# Nanobody substitutions against a DUF2442 domain-containing protein

The target is a bacterial DUF2442 domain-containing protein.

Target sequence: MQWDVVEVKLCGEYALQVRFRDGVEGRVSFLPSFFRGVFASLKDQAQFNQVRLIEGVVTWPGELDLAPDAMHDEIKRNGHWLLA

Starting nanobody, numbered sequentially along the chain: EVQLVESGGGLVQPGGSLRLSCAASGFEFIIYDMSWVRQAPGKGLEWVATIGAFGTYIYYVDSVKGRFTISRDNAKKSLYLQMNSLRAEDTAVYYCARVNRYPEGGQTTLDIDHRGQGTLVTVSS

Predicted complex (target, then binder):
Amino acid sequence: MQWDVVEVKLCGEYALQVRFRDGVEGRVSFLPSFFRGVFASLKDQAQFNQVRLIEGVVTWPGELDLAPDAMHDEIKRNGHWLLA
Amino acid sequence: EVQLVESGGGLVQPGGSLRLSCAASGFEFIIYDMSWVRQAPGKGLEWVATIGAFGTYIYYVDSVKGRFTISRDNAKKSLYLQMNSLRAEDTAVYYCARVNRYPEGGQTTLDIDHRGQGTLVTVSS
């Protein structure tokens, strides 16, 4: 699929490097302020570090995920995605 | 463009202290892990210390533990290295570095993606 993530790696404190099937790649970084509501548990670095791919989607335990189309758009536009 | 500018180096006697500073610009400093690396005359690069983007990761090479303190001020986009109890073997050019940190496989791999021009520290009697 056009928006499938094919690789995700931890690359820093609250930071991921991602690559899409179409070759677009970039950094996804999180300010601690992002970790609220359903994402609050990810402020714990041990939980954040359990990131994985499920069917082309960046996902954490508890069915938490990031929308691939939004990620792709932000990385193409800005070279990275900063979530706050 | 990414810029890292080191300052604070100089000549100091053994047992003395120096504080290095690094001014960062041209990127979102607050989301990147940062390191100090050094290069002694005629030697390769040596990893000295790393601090995570939000300061919860701090690591030192064994030879400087207890003597050096890495810190950062995200509001000022600055990285610091407080160096105490300096020894002759600490003589080197010190570089501020933006790094990617890969903890995969139970080992941490560090990759320098940018570094500054360096500041010289000479420890001599």

All structures and binding outcomes here are computational predictions, and none has been measured.

1. The first design makes the substitution F54H in CDR2 of the binder, where phenylalanine rests against target E13, Y14, L31 and P32. Our model estimates that it diminishes binding relative to the parent, the best design so far, which remains the starting sequence. Histidine gains a hydrogen bond to the backbone of target F30 but leaves Y14, and binder hydrogen bonds to target R27 and C11 disappear. This largely nonpolar patch probably prefers the larger, more hydrophobic ring.

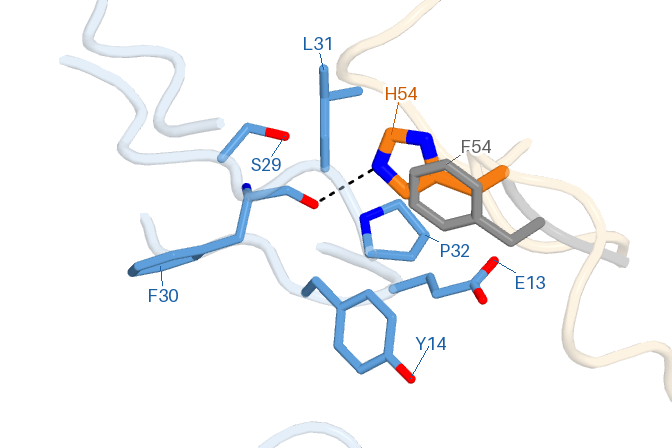
F54H near target Y14, F30, L31 and P32, with the old side chain gray, the new one orange and target residues blue. The close-ups each come from a single predicted structure, whose polar contacts are dashed; a bond that most other predictions lack is treated as absent in the text.

2. D33N and Y102F alter a CDR1 aspartate that hydrogen-bonds to the backbone of target E13 and a CDR3 tyrosine that touches target C11. The modelled interface is plausibly much less stable, and both are dropped. The binder cannot be placed reliably, so it is unclear why easing the likely repulsion between binder D33 and target E13 fails to help this pair.

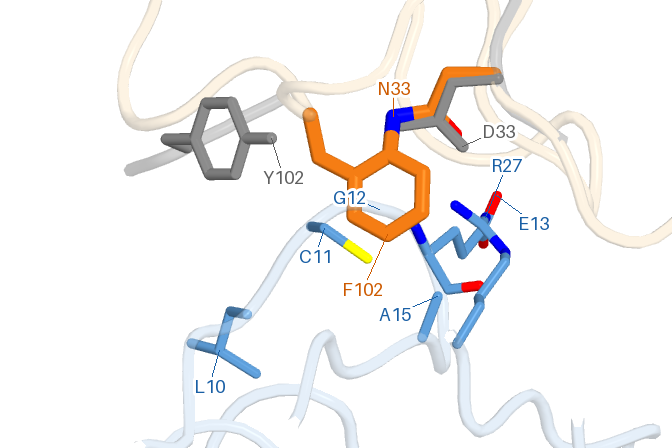
D33N and Y102F, overlaid on the parent's pose, near target C11, G12 and E13.

3. This design combines I30Q, F54W, Y57R and Y102P. In the parent, I30 touches target L31, F54 covers the patch around target Y14, Y57 meets target E13 and Q45, and Y102 meets target C11. Seemingly, the variant's predicted affinity is far lower than the parent's. No dependable binding geometry emerges, and the loss cannot be assigned to one substitution.

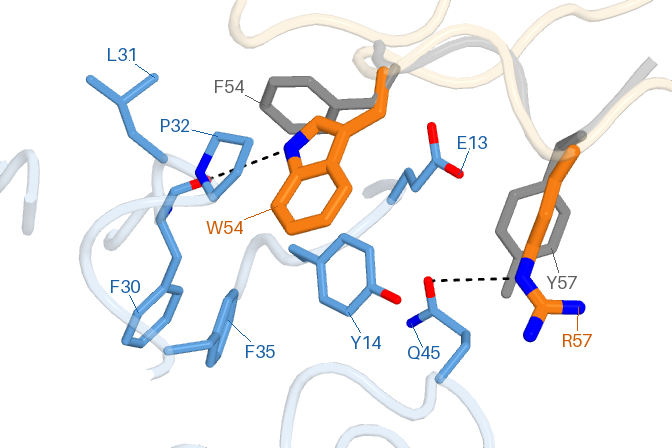
F54W and Y57R near target E13, Y14, P32 and Q45.

4. A53L changes a CDR2 residue whose backbone bonds to target E13, and P103I changes a CDR3 residue lying against target L10. Together they are expected to lower affinity sharply. The new contacts are uncertain. Leucine may crowd CDR2, or losing proline may loosen CDR3.

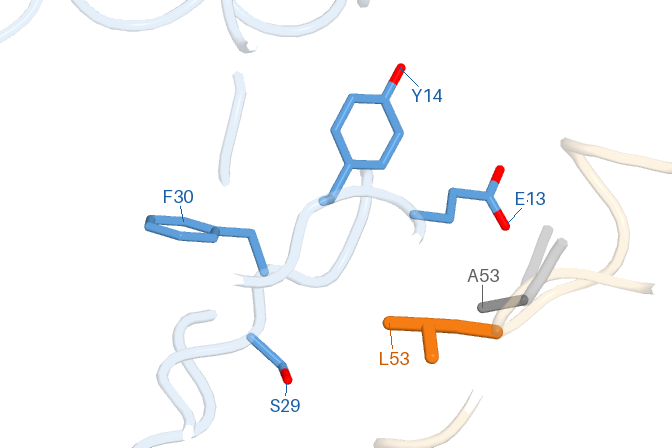
A53L beside target E13, Y14, S29 and F30.

5. I30T puts a smaller, polar side chain in CDR1, where isoleucine leans on target L31. The predicted change in binding is essentially none, and the parent is retained. Threonine only grazes that leucine, which suggests the contact contributes little.

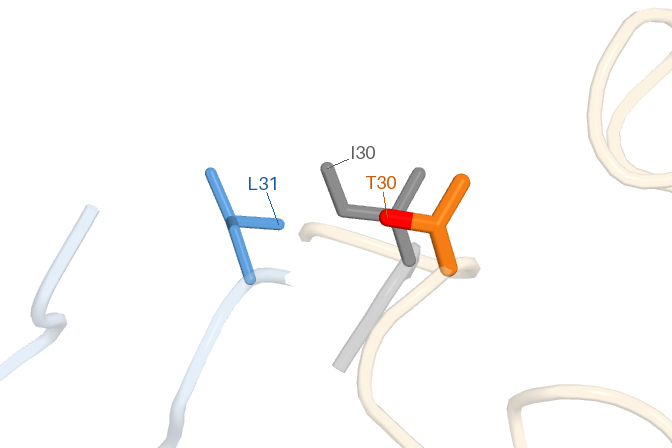
I30T beside target L31.

6. Y32Q, F54H, Y57R and E104M span all three binding loops. Binder Y32 lies against target R27, F54 and Y57 both touch target E13, and E104 brushes target K9. The thing to know about this set is that it is predicted to weaken the interaction greatly. Its placement is unresolved. F54H is unfavorable alone, and the larger loss here suggests that the other substitutions add a cost.

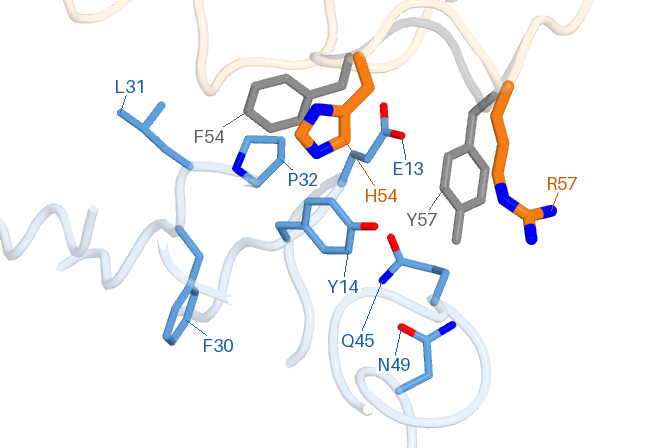
F54H and Y57R, overlaid on the parent's pose, near target E13, Y14, L31 and Q45.

7. D33E, A53P, N100E and R101H all replace hydrogen-bonding residues. Binder D33 and A53 bond to target E13, N100 bonds to target R27, and R101 pairs backbone to backbone with target C11. Our model estimates that the combination severely diminishes binding, and it finds no trustworthy arrangement. Proline removes a backbone NH and could distort CDR2, though its effect is not isolated.

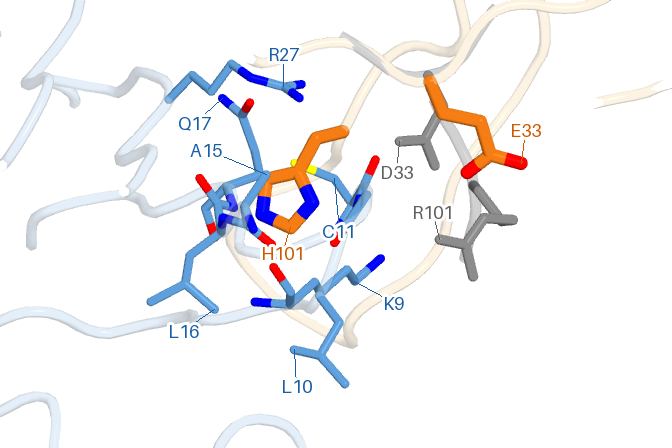
R101H and D33E, overlaid on the parent's pose, near target C11, G12 and R27.

8. G55N replaces a CDR2 glycine whose backbone bonds to target E13, while Y102D replaces the ring against target C11. The predicted interface is plausibly far less stable, with no settled orientation. A carboxylate may be a poor substitute for aromatic packing, or asparagine may fit the CDR2 turn badly.

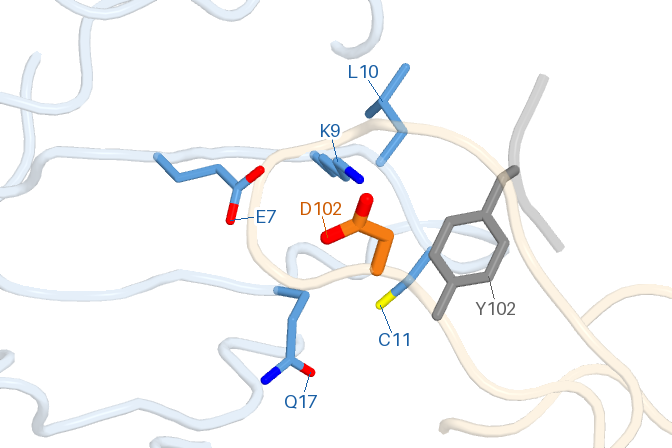
Y102D, overlaid on the parent's pose, near target K9, L10 and C11.

9. I31W enlarges a CDR1 residue that sits against target S29 and bonds through its backbone to target R27. Its computed affinity appears far lower than the parent's. The model cannot position this variant with confidence, but a reasonable inference is that an indole is too bulky where the loop runs so close to the target strand.

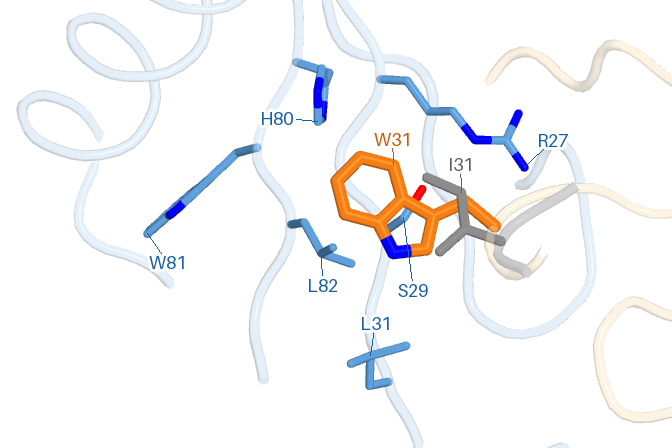
I31W, overlaid on the parent's pose, near target R27, S29 and L82.

10. G55K and Y57R add positive charge to CDR2, where the glycine backbone bonds to target E13 and the tyrosine touches target E13 and Q45. The pair is expected to lower affinity greatly. No reliable contacts are available to explain this, but opposite charge near the target glutamate is apparently not enough.

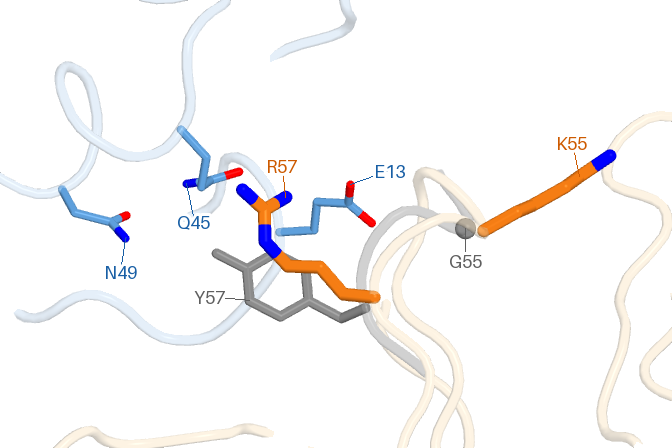
G55K and Y57R, overlaid on the parent's pose, near target E13, Q45 and N49.

11. D33E lengthens the binder acid beside target G12 and E13, and Y57L removes the ring against target E13 and Q45. The computed change in binding is a large decrease. The complex is too uncertain to interpret, and either substitution could contribute.

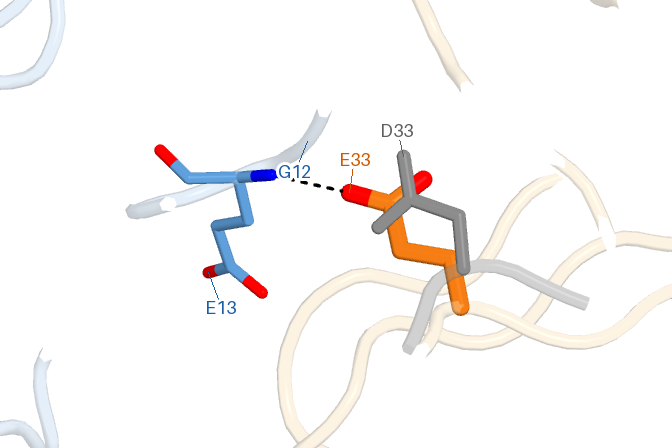
D33E from the D33E/Y57L design, beside target G12 and E13.

12. D33E now appears alone, replacing the aspartate that touches target G12 and bonds to the backbone of target E13. The main point is that it is predicted to weaken the interaction, though less than it does with Y57L. The starting sequence is still the parent. The geometry is again unreliable, but an extra methylene may push the carboxylate out of hydrogen-bonding position.

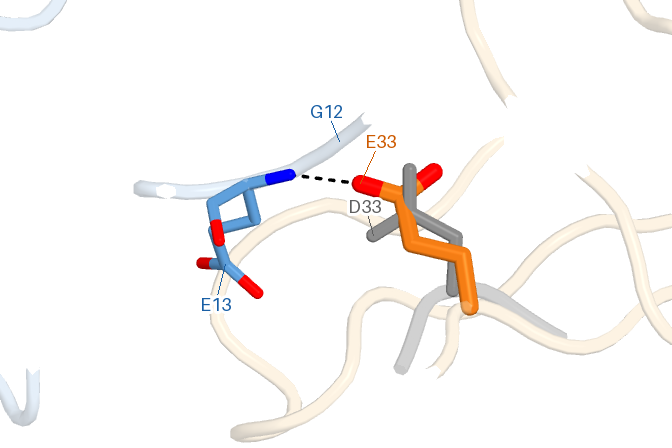
D33E alone, beside target G12 and E13.

13. G52S adds a small hydroxyl side chain in CDR2, where glycine hardly reaches target E13. Our model estimates that it boosts binding, and this design becomes the parent. Serine touches and hydrogen-bonds to target E13, which no longer lies close to the like charge of binder D33. These gains probably outweigh the packing and backbone bond that binder T56 loses with the same glutamate.

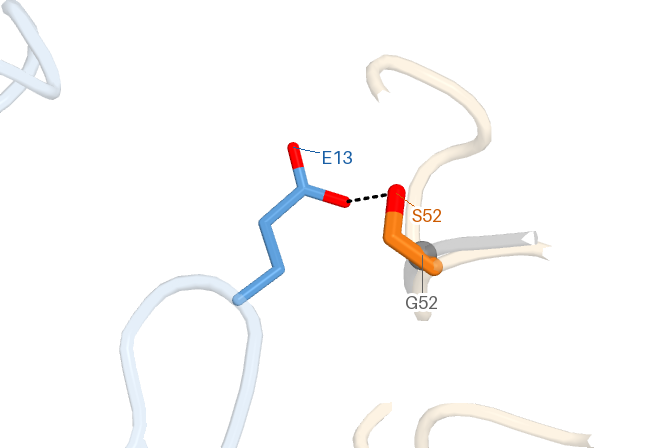
G52S beside target E13.

14. T56L replaces a CDR2 threonine whose side chain hydrogen-bonds to target E13. The modelled interface is plausibly much less stable, so threonine stays. No clear binding mode is found. With serine at binder position 52, the loop may depend on the threonine hydroxyl or be unable to accommodate leucine.

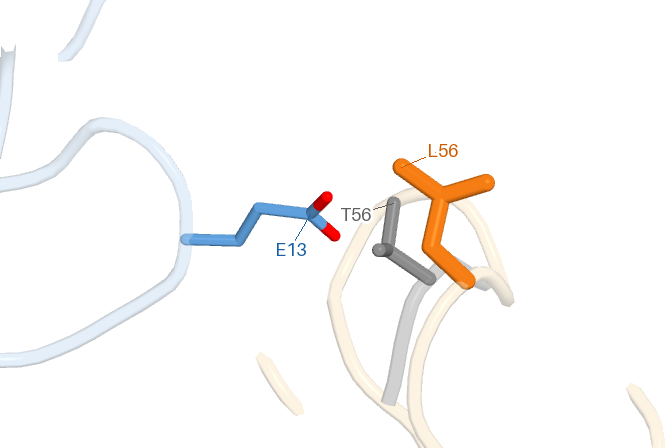
T56L, overlaid on the parent's pose, beside target E13.

15. This design carries I31V, D33S, S52G and I58T. In the parent, I31 contacts target R27, S29 and L82, D33 and S52 bond to target E13, and I58 makes no consistent contact. Predicted affinity is seemingly far lower, and the set is discarded. The variant's contacts are undetermined. Reverting position 52 presumably gives up the gain of design 13, while the CDR1 substitutions may cost more.

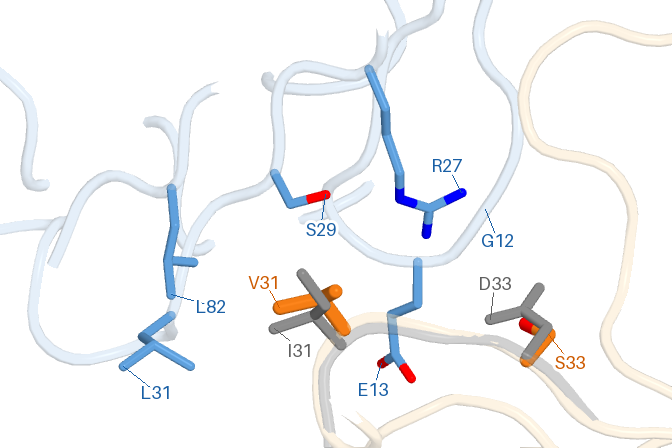
I31V and D33S, overlaid on the parent's pose, near target G12, E13, R27 and S29.

16. Y32W enlarges the CDR1 ring against target R27, and G55S replaces a glycine that now only skims target E13. The pair is expected to raise affinity, and both join G52S in the new parent. Tryptophan keeps the arginine contact and serine remains marginal, so the contacts do not explain the gain. A broader ring could stack better against arginine, but neither substitution is tested alone.

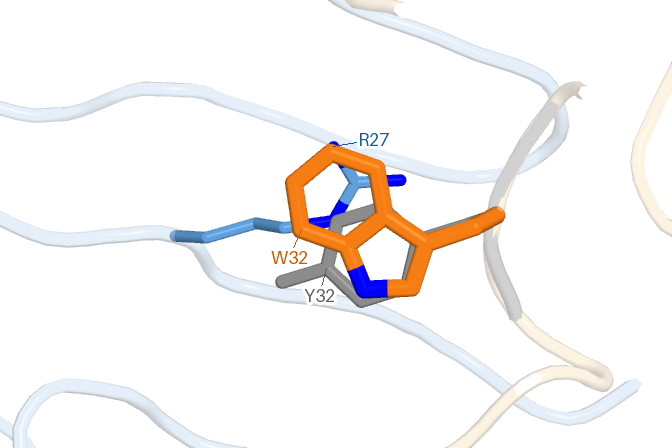
Y32W beside target R27.

17. E28W, W32D, T56H and Y57S come together. Binder E28 brushes target L82, W32 lies against target R27, T56 bonds to target E13, and Y57 touches target Q45. The predicted change in binding is a steep decrease, leaving the parent in place. Without a credible model of the complex, the loss of aromatic packing at binder positions 32 and 57 is only one possible cause.

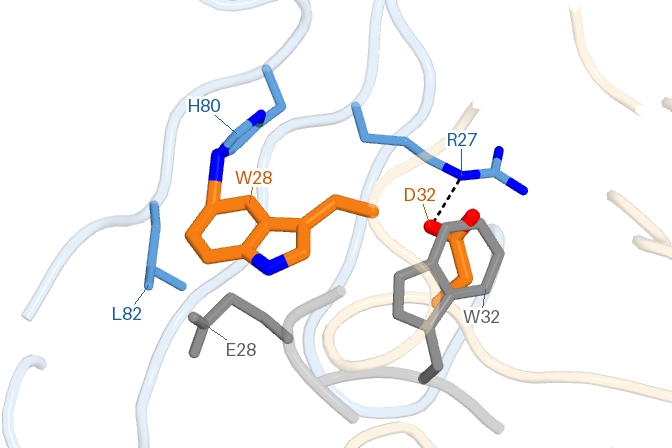
W32D and E28W near target R27, H80 and L82.

18. I30K replaces the isoleucine against target L31, and T56L removes the hydroxyl bonded to target E13. What matters about this pair is that it is predicted to weaken the interaction greatly, so the parent stands. Lysine still touches target L31, while leucine meets target E13 without a hydrogen bond. Given design 14, T56L is the likelier source of the loss.

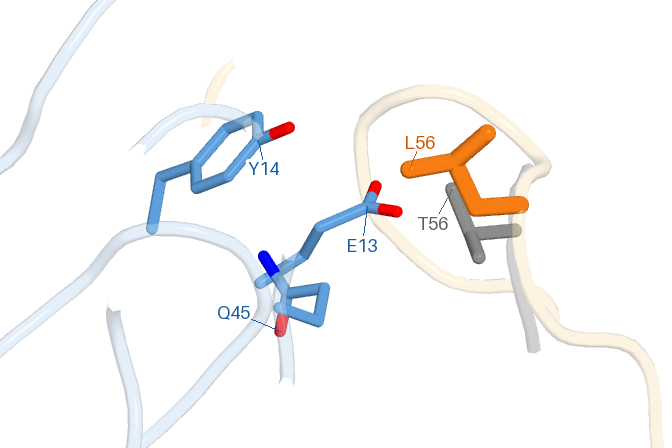
T56L near target E13, Y14 and Q45.

19. I30K, S52G, T56L and P103L are combined. In the parent, I30 touches target L31, S52 and T56 bond to target E13, and P103 rests on target L10. Our model estimates that this set boosts binding, and all four are kept. The backbones of binder S55, L56 and Y57 now hydrogen-bond to target E13, and L56 also lies against target Y14. Binder L103 touches target L10 and N49, and R101 gains a backbone bond to target G12, while packing against target L82 and Q45 is lost. Only S52G and P103L separate this design from design 18, so one or both account for the reversal. Glycine may let CDR2 close around the glutamate, with backbone bonds replacing the hydroxyls, and leucine may seat CDR3 better.

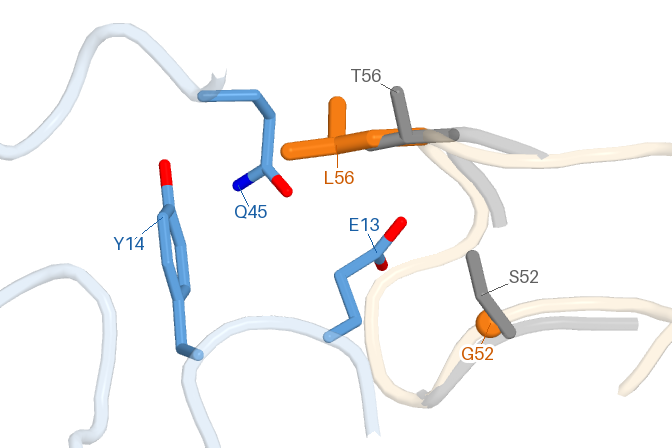
T56L and S52G near target E13, Y14 and Q45.

Design 19 is the best overall, with a confidently modelled interface and far better predicted binding than the start. It carries I30K, Y32W, G55S, T56L and P103L, with position 52 back at glycine.

Final sequence: EVQLVESGGGLVQPGGSLRLSCAASGFEFKIWDMSWVRQAPGKGLEWVATIGAFSLYIYYVDSVKGRFTISRDNAKKSLYLQMNSLRAEDTAVYYCARVNRYLEGGQTTLDIDHRGQGTLVTVSS

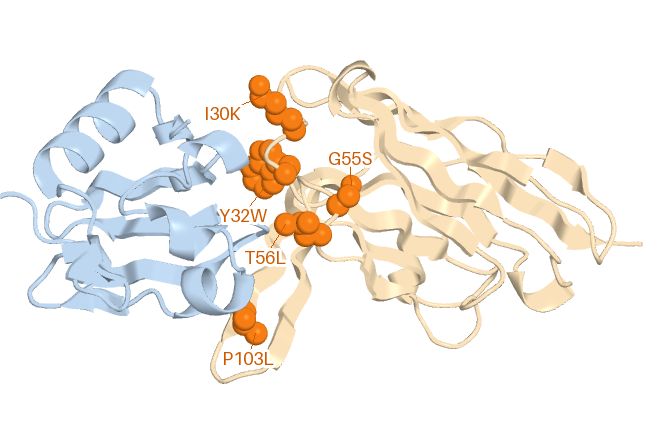
The final complex, with the target pale blue, the binder pale orange and side chains that differ from the start as orange spheres.

The predictions favor a binder whose CDR2 surrounds target E13 with hydrogen bonds. Hydroxyls at binder positions 52 and 56 can supply these, as can the backbone of positions 54 to 57. Leucine at 56 is favored only alongside G52 and L103. Binder F54 suits the patch formed by target Y14, L31 and P32 better than histidine does.

In CDR1, the favored designs keep isoleucine at 31 against target S29, an aromatic ring at 32 against target R27, and the short aspartate at 33 bonded to the target backbone. Binder position 30 is more permissive. In CDR3, they pair the R101 backbone with target C11 and G12, and set Y102 and a nonpolar residue at 103 along the target strand from K9 to C11.

Substitutions to avoid on their own evidence are I31W, D33E, F54H and, in the S52 parent, T56L. Designs that add positive charge to CDR2 or replace binder Y57 or Y102 are also predicted to bind much less well, although those changes appear only in combinations.